Recognition of an Acidisoma DUF3253 domain-containing protein by a nanobody

The target, a DUF3253 domain-containing protein from Acidisoma or one domain of it: MDELNGQVEATETAADAGAEKKLNSYEAAILLMVAKTEGGKSITPADVAMSLSENWRPVLHHVRAAARRLAEQGLIEILRHGKPVEPAAMKGVIRLRLKQSS

The starting nanobody: EVQLQASGGGLVQPGGSLRLSCAASGIIGTIVIWSWYRQAPGKQREVVATIVDDGRISYQDSVEGRFTISRDMAKNTVYLQMNSLKPEDTAVYFCNAVIRGDPVTLYWGQGTQVTVSS

Predicted starting complex, target first:
Amino acid sequence: MDELNGQVEATETAADAGAEKKLNSYEAAILLMVAKTEGGKSITPADVAMSLSENWRPVLHHVRAAARRLAEQGLIEILRHGKPVEPAAMKGVIRLRLKQSS
Amino acid sequence: EVQLQASGGGLVQPGGSLRLSCAASGIIGTIVIWSWYRQAPGKQREVVATIVDDGRISYQDSVEGRFTISRDMAKNTVYLQMNSLKPEDTAVYFCNAVIRGDPVTLYWGQGTQVTVSS
Repeated sequence: MDELNGQVEATETAADAGAEKKLNSYEAAILLMVAKTEGGKSITPADVAMSLSENWRPVLHHVRAAARRLAEQGLIEILRHGKPVEPAAMKGVIRLRLKQSS
Repeated sequence: EVQLQASGGGLVQPGGSLRLSCAASGIIGTIVIWSWYRQAPGKQREVVATIVDDGRISYQDSVEGRFTISRDMAKNTVYLQMNSLKPEDTAVYFCNAVIRGDPVTLYWGQGTQVTVSS
């Protein structure tokens, strides 16, 4: 068996190849804002909400839910007290940044 | 339709090198985030390296100094040069792109197997 050829064989095709996922406005806003934020810095859900709406407080829960979904996909990390936390354990005051800040 | 094609994986001995590439076709808009991820059997998928459209780069601590992410903006291609490979780097590697268009979209590429073994 040619185990060395696994990388180029049809059996190496990933299940998610070519899959498109359209981001809702909250997810898009988070990613675009963290992409512009200097390494090591973070933003808050309020920062994102304010970028989307003058009356931003009612949309905060949408931003927090979007952050959880992005963190579950490994695209961002959620911070409490400056430390990464699991998305399922996010509570209270949080901050957001691109995954893999050193 | 957008397609991400990842390649360059293989079997290599510890201490060896591989260069992965991931080319995007069908892009409408601007790629604002490129990321490389990996997933070992039984483990959660983890981000390895990220480059944003202004050139800022970040790495997972375990690969910093050994792996280098780069891109060719004219070819819509991201690369991962992997040096000093270790058995713990064994995983399926795949790329991800976030595209600023109308709407903003996220795409995942096909995985390519990297195996580091004596």

The site has a helical center flanked by loops. Nanobody I33, V52, V98 and R100 rest against target L31, L32 and A35, while nanobody R56 hydrogen-bonds to the backbone where that helix ends. CDR3 and the framework residue W108 run along the target loop from G18 to L23, pairing with it backbone to backbone. Elsewhere in the framework, Y37 meets target G74 and L75, and V47 meets target K99.

All structures and all changes in binding described here come from computation, not from experiment. Residues are numbered sequentially along each chain, not by an antibody scheme. Each candidate is compared with the parent sequence, the best design up to that point.

1. P103→S replaces a CDR3 proline that lies against target K22. The modelled interaction gets stronger, and the mutation enters the parent sequence. Serine only grazes K22, but nanobody T105 now meets target E20, and nanobody D61 meets target S101. Since the new contacts arise elsewhere, the likely benefit is backbone freedom: without the proline ring, CDR3 may settle more easily along the target loop.

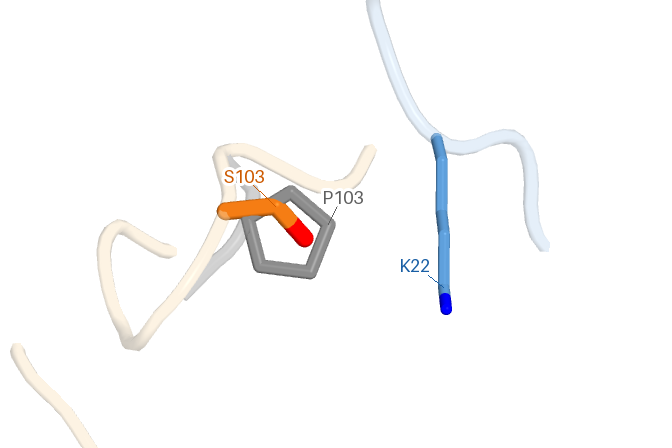
P103→S beside target K22, with the old side chain in gray, the new one in orange and the target in blue. These views use one predicted model apiece and draw its polar contacts as dashes; the discussion ignores those that don't recur across predictions.

2. V104→D alters a CDR3 valine that contacts target L23, A28 and L32 and pairs with the backbone of L23. The modelled interaction becomes far weaker, so valine stays. No reliable binding arrangement emerges for this candidate. A carboxylate among these nonpolar side chains would probably lose its water without finding a partner in return.

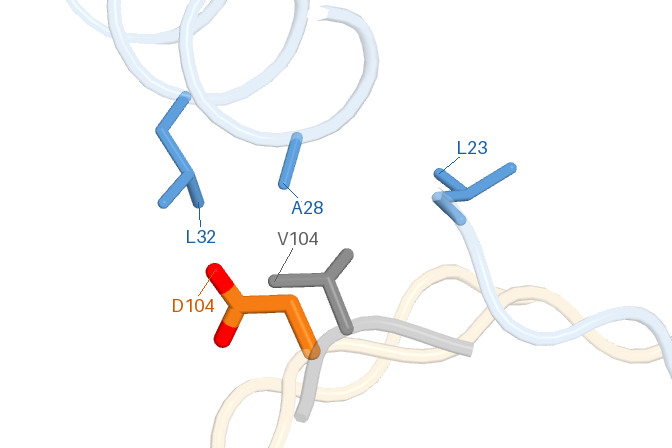
V104→D, laid onto the parent's pose, with target L23, A28 and L32.

3. In CDR2, T50→D changes a threonine that only brushes target L98. The result is a much weaker modelled interaction, and the mutation is dropped. The nanobody cannot be placed on the target with confidence. A residue that makes little contact can still be covered by the interface, and a charge sheltered beside leucine may be costly.

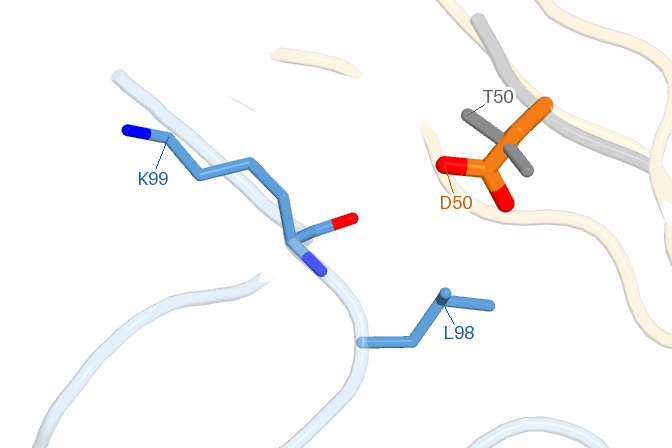
T50→D with target L98 and K99.

4. Y107→P puts proline in place of a CDR3 tyrosine that leans on target E20. The modelled interaction weakens sharply, and the parent sequence stands. No dependable geometry is found. Position 107 lies between nanobody L106 and W108, both of which hydrogen-bond to the target's main chain, so proline, with its restricted angles and missing amide hydrogen, plausibly distorts this stretch.

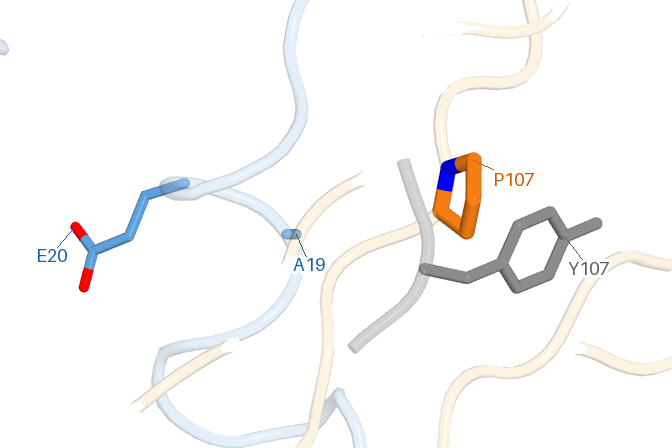
Y107→P with target A19 and E20.

5. I33→M exchanges a branched CDR1 side chain, in contact with target A35, for a longer and more flexible one. The modelled interaction is essentially unchanged, and isoleucine is retained. Methionine lies against target L31 instead, while nanobody Y37 loses its hydrogen bond and packing with target G74, and nanobody D61 leaves target S101. The helix face appears to accept another nonpolar residue of similar volume.

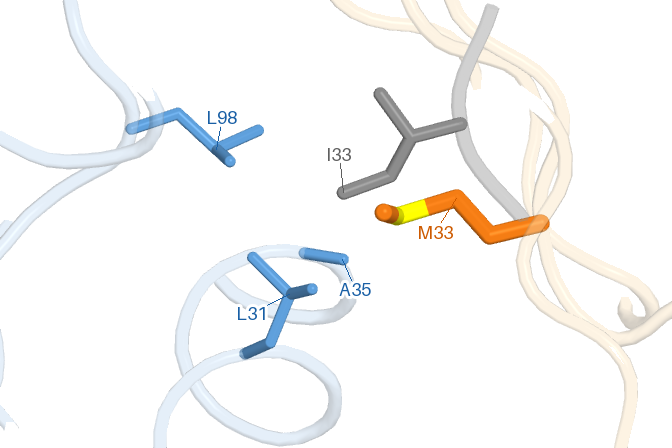
I33→M with target L31, A35 and L98.

6. V52→I adds a carbon to a CDR2 valine in glancing contact with target A35 and L98. Predicted binding stays about level, and the parent sequence keeps valine. Isoleucine reaches target A35 and K36, and the nanobody shifts. Its I33 meets target L32, its Q44 hydrogen-bonds to target K99, and its R45 to the backbone of target Q73. However, its Y37 and R56 lose their bonds to target G74 and A35, respectively, so gains and losses seem to cancel.

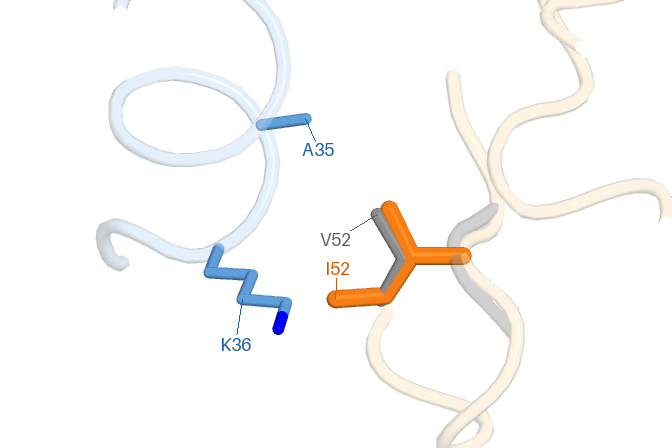
V52→I with target A35 and K36, the parent nanobody laid onto the new pose.

7. S58→T adds a methyl group to a CDR2 serine that hydrogen-bonds to the backbone of target K99 and touches target Q100. This strengthens the modelled interaction, and T58 is carried forward. Threonine keeps the Q100 contact without the hydrogen bond. Nanobody Q60 gains target S102, while nanobody D61 loses target S101. The branched side chain may seat the target's C-terminal tail better, though this exchange of contacts does not clearly explain the gain.

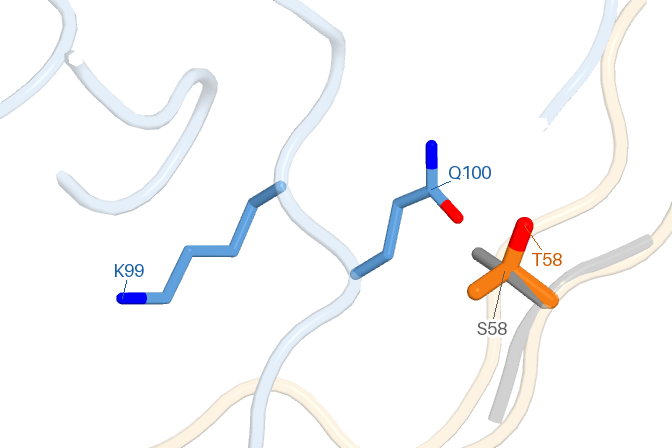
S58→T with target K99 and Q100.

8. G101→S gives a side chain to a CDR3 glycine that has no lasting contact with the target. The modelled interaction is neither clearly stronger nor weaker, and glycine remains. Serine finds no regular partner either, which suggests that this part of the loop has room for a small side chain but little use for it.

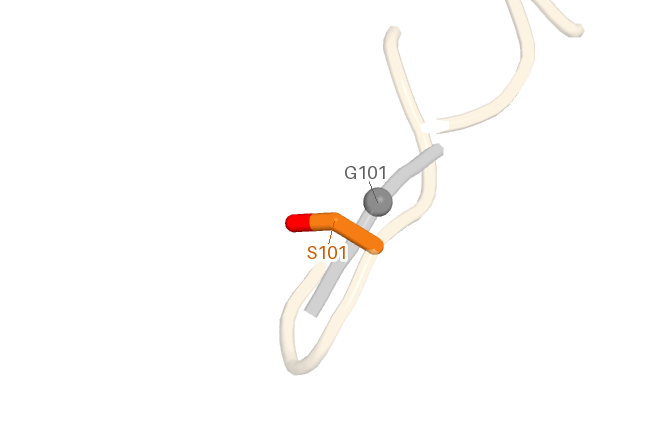
G101→S, with no target residue near enough to be drawn.

9. At the base of CDR3, N96→Y replaces an asparagine that just reaches target L75. The modelled interaction holds roughly steady, and the mutation is not adopted. The ring settles against L75 and the nanobody moves. Its Y37 now touches L75 and bonds to that residue's backbone instead of target G74, while its R56 loses hydrogen bonds to target A35 and T37. Better packing here is apparently paid for at the end of the helix.

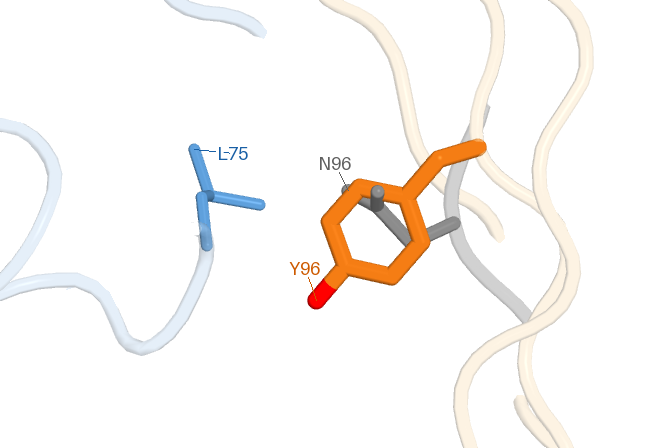
N96→Y with target L75.

10. I33→D substitutes aspartate for the CDR1 isoleucine resting on target A35. The modelled interaction is far weaker, and isoleucine stays. The prediction yields no trustworthy complex. Since methionine is tolerated here, the probable fault is a short, charged side chain facing the nonpolar surface around target L31 and A35.

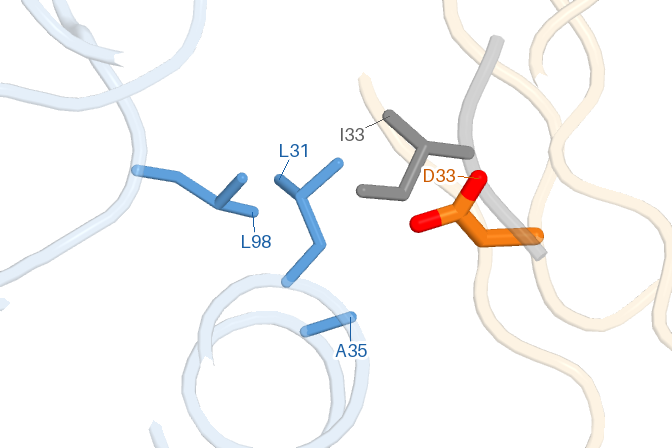
I33→D with target L31, A35 and L98.

11. V104→Q places a neutral amide where the CDR3 valine sits among target L23, A28 and L32. A large weakening of the modelled interaction follows, and the parent sequence is unchanged. The bound arrangement is too uncertain to read. Glutamine fares like aspartate, so charge alone is unlikely to be the cause: the position seems to need a compact nonpolar group that lets its backbone approach target L23.

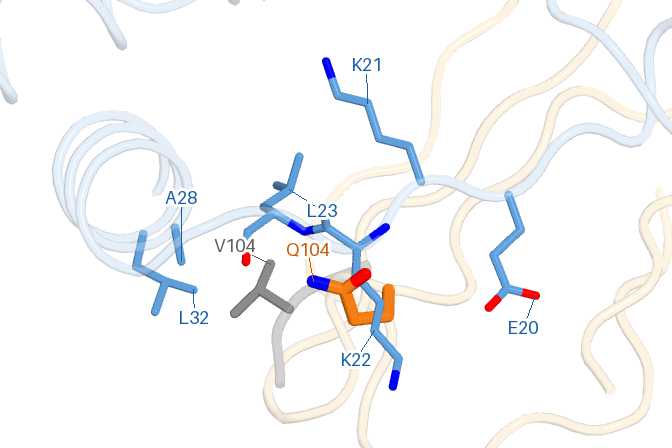
V104→Q, laid onto the parent's pose, with target E20, K21, K22, L23, A28 and L32.

12. I33→Y introduces an aromatic ring at the CDR1 position that contacts target A35. The modelled interaction gets weaker, and the candidate is set aside. Tyrosine lies against target L98 instead, and nanobody V98 loses its contact with target L31. The ring is probably too bulky for a space that suits isoleucine or methionine, though less disruptive than a charge.

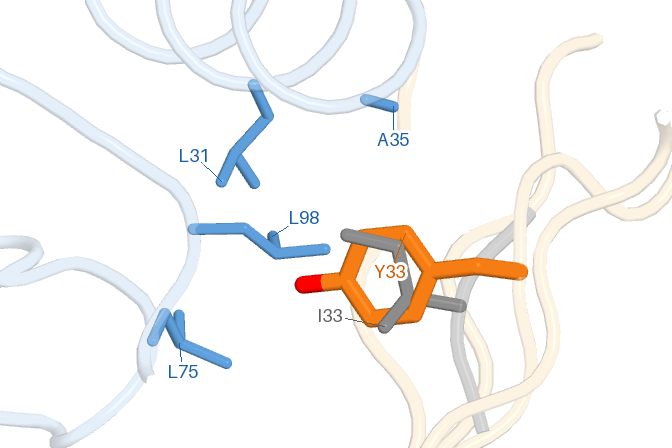
I33→Y with target L31, A35, L75 and L98.

13. V98→L lengthens the CDR3 side chain that meets target L31. The outcome is a weaker modelled interaction, so valine is kept. Leucine touches target L32 instead, and the nanobody is displaced. Its Y37 and W108 gain contact with target L75, but the hydrogen bonds from Y37 to target G74 and from R56 to target A35 disappear, and its T58 parts from target Q100. The extra length seems to push other parts of the interface out of alignment.

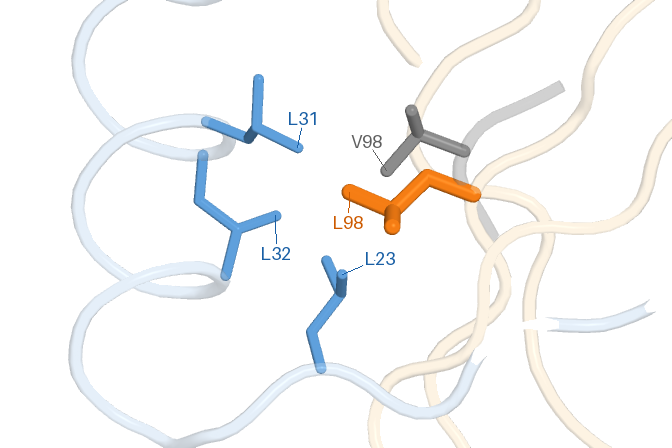
V98→L with target L23, L31 and L32.

14. D54→G removes a CDR2 aspartate side chain that skims target A35. The modelled interaction grows stronger, and G54 joins the parent sequence. Glycine makes no persistent contact with the target, so contacts do not explain the result. It may ease the CDR2 turn, or the loss of a negative charge may help in the neighborhood of target E38.

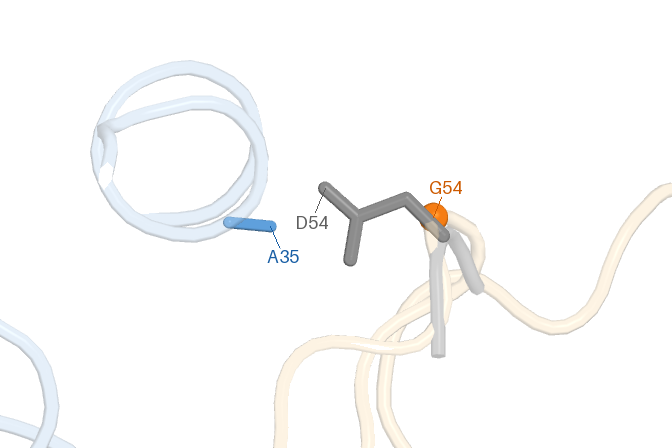
D54→G with target A35.

15. R56→K swaps one positive residue for another in CDR2. In the current parent sequence, arginine hydrogen-bonds to the backbone of target V34 and T37 and lies along target E38 and G39. The modelled interaction weakens, and arginine is retained. Lysine preserves the hydrogen bonds but not the packing, which suggests that the broad, flat guanidinium group contributes shape as well as charge.

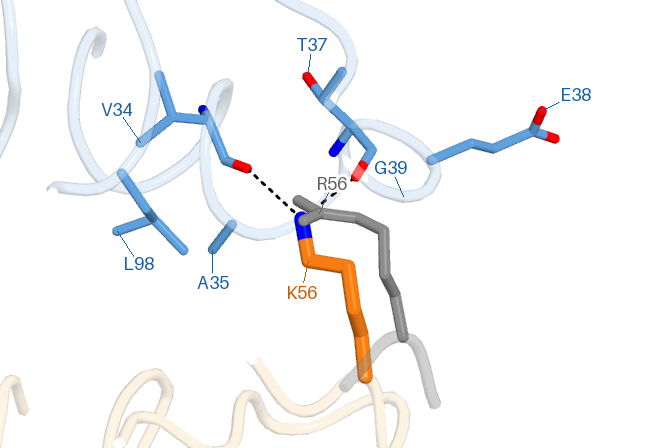
R56→K with target V34, A35, T37, E38, G39 and L98.

16. R56→E reverses the charge of the same arginine, the partner of target V34, T37, E38 and G39. Here the modelled interaction becomes much weaker, and the mutation is discarded. Glutamate touches E38 and G39 and bonds to the backbone of G39, but the bonds to V34 and T37 are gone. The carbonyls exposed at a helix's C-terminal end favor a positive hydrogen-bond donor, which likely explains why glutamate costs more than lysine. Repulsion from target E38 may add to the penalty.

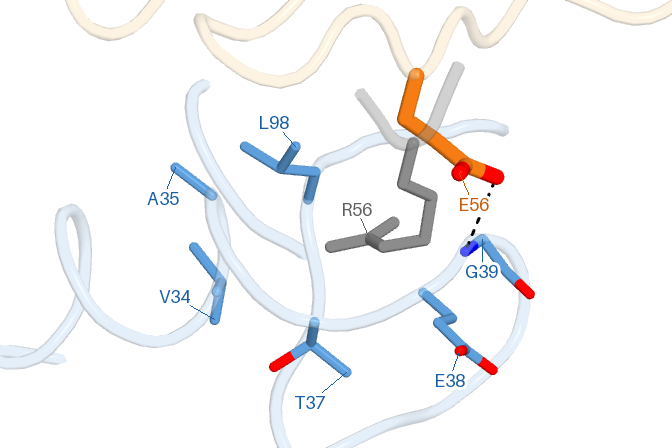
R56→E with target V34, A35, T37, E38, G39 and L98.

17. T58→S restores the original serine where the CDR2 threonine contacts target Q100. The modelled interaction gets weaker, so threonine stays. Serine still touches Q100, and the contacts offer no clear cause. The result agrees with candidate 7, and suggests that the methyl group helps through a closer fit or a steadier strand.

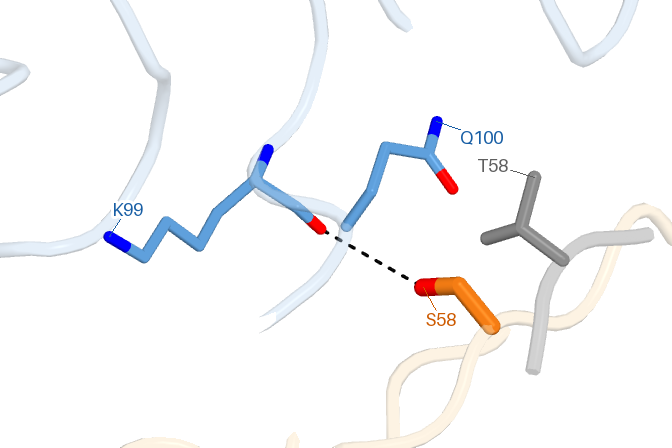
T58→S with target K99 and Q100.

18. V52→Y sets a large ring in place of the CDR2 valine, which now rests on target A35. The modelled interaction weakens greatly, and valine remains. No convincing placement of the nanobody is obtained. Isoleucine is already accompanied by a shift at this position, so tyrosine probably exceeds the room available against the helix.

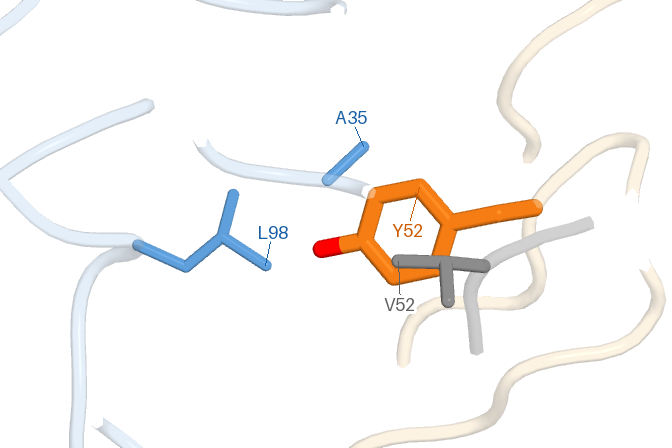
V52→Y with target A35 and L98.

19. Y107→S trades the CDR3 tyrosine lying against target E20 for a small polar residue. The modelled interaction gets stronger, and the mutation is kept. Serine only grazes target A19 and E20, but nanobody V2 now contacts E20, nanobody T105 hydrogen-bonds to it, and nanobody S103 meets target K22. Nanobody V104 loses its packing with target L23, and nanobody W108 its backbone bond to target A19. Removing the ring may free E20 for other partners. The contrast with proline implies that the backbone at this position matters more than the ring.

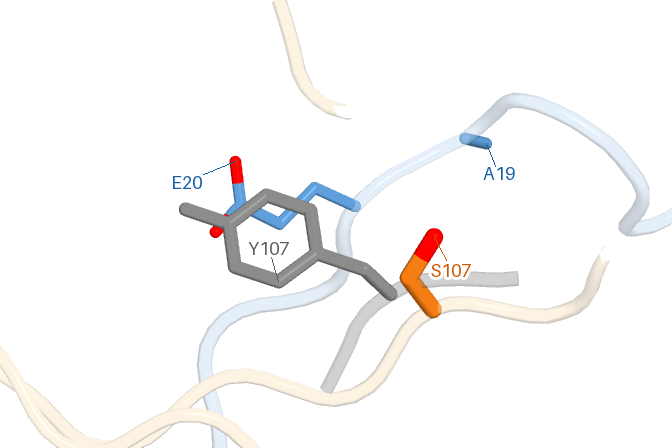
Y107→S with target A19 and E20.

The best design overall is candidate 19, which combines P103→S, S58→T, D54→G and Y107→S. Its modelled interaction is far stronger than that of the starting nanobody, and its interface is predicted with confidence.

The final nanobody: EVQLQASGGGLVQPGGSLRLSCAASGIIGTIVIWSWYRQAPGKQREVVATIVDGGRITYQDSVEGRFTISRDMAKNTVYLQMNSLKPEDTAVYFCNAVIRGDSVTLSWGQGTQVTVSS

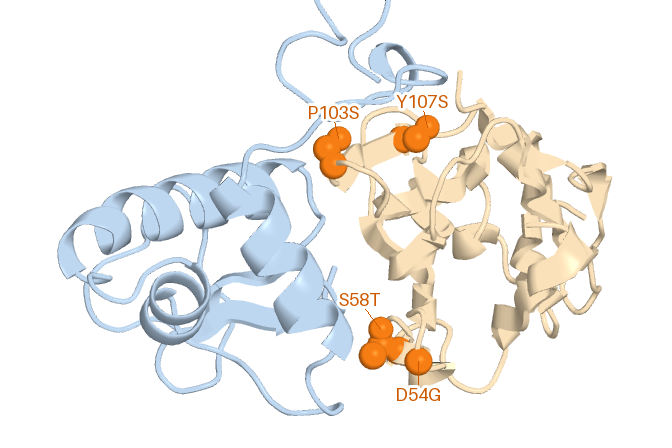
The whole final complex, with the target in pale blue, the nanobody in pale orange and the side chains that differ from the start as orange spheres.

For this target, the predictions favor modestly sized aliphatic side chains against the helix face formed by A28, L31, L32 and A35. The nanobody supplies them with I33, V52, V98 and V104. Methionine at 33 and isoleucine at 52 are tolerated without gain. At the end of the helix, arginine is preferred at nanobody position 56, where it both donates hydrogen bonds to the target backbone and lies along target E38 and G39.

Along the target loop from G18 to L23, the predictions favor backbone pairing through nanobody V104, L106 and W108, with serine at 103 and 107 and with T105 bonding to target E20. They also favor threonine at nanobody position 58, beside target Q100, and glycine at 54. All the retained mutations lie around the nonpolar center and leave its residues as they were.

The nanobody changes predicted to weaken binding are negative charge at 33, 50, 56 or 104, glutamine at 104, tyrosine at 33 or 52, leucine at 98, lysine at 56 and proline at 107. In these models, the target is best served by a compact nonpolar center, an arginine at the helix end and a CDR3 backbone free to follow its loop.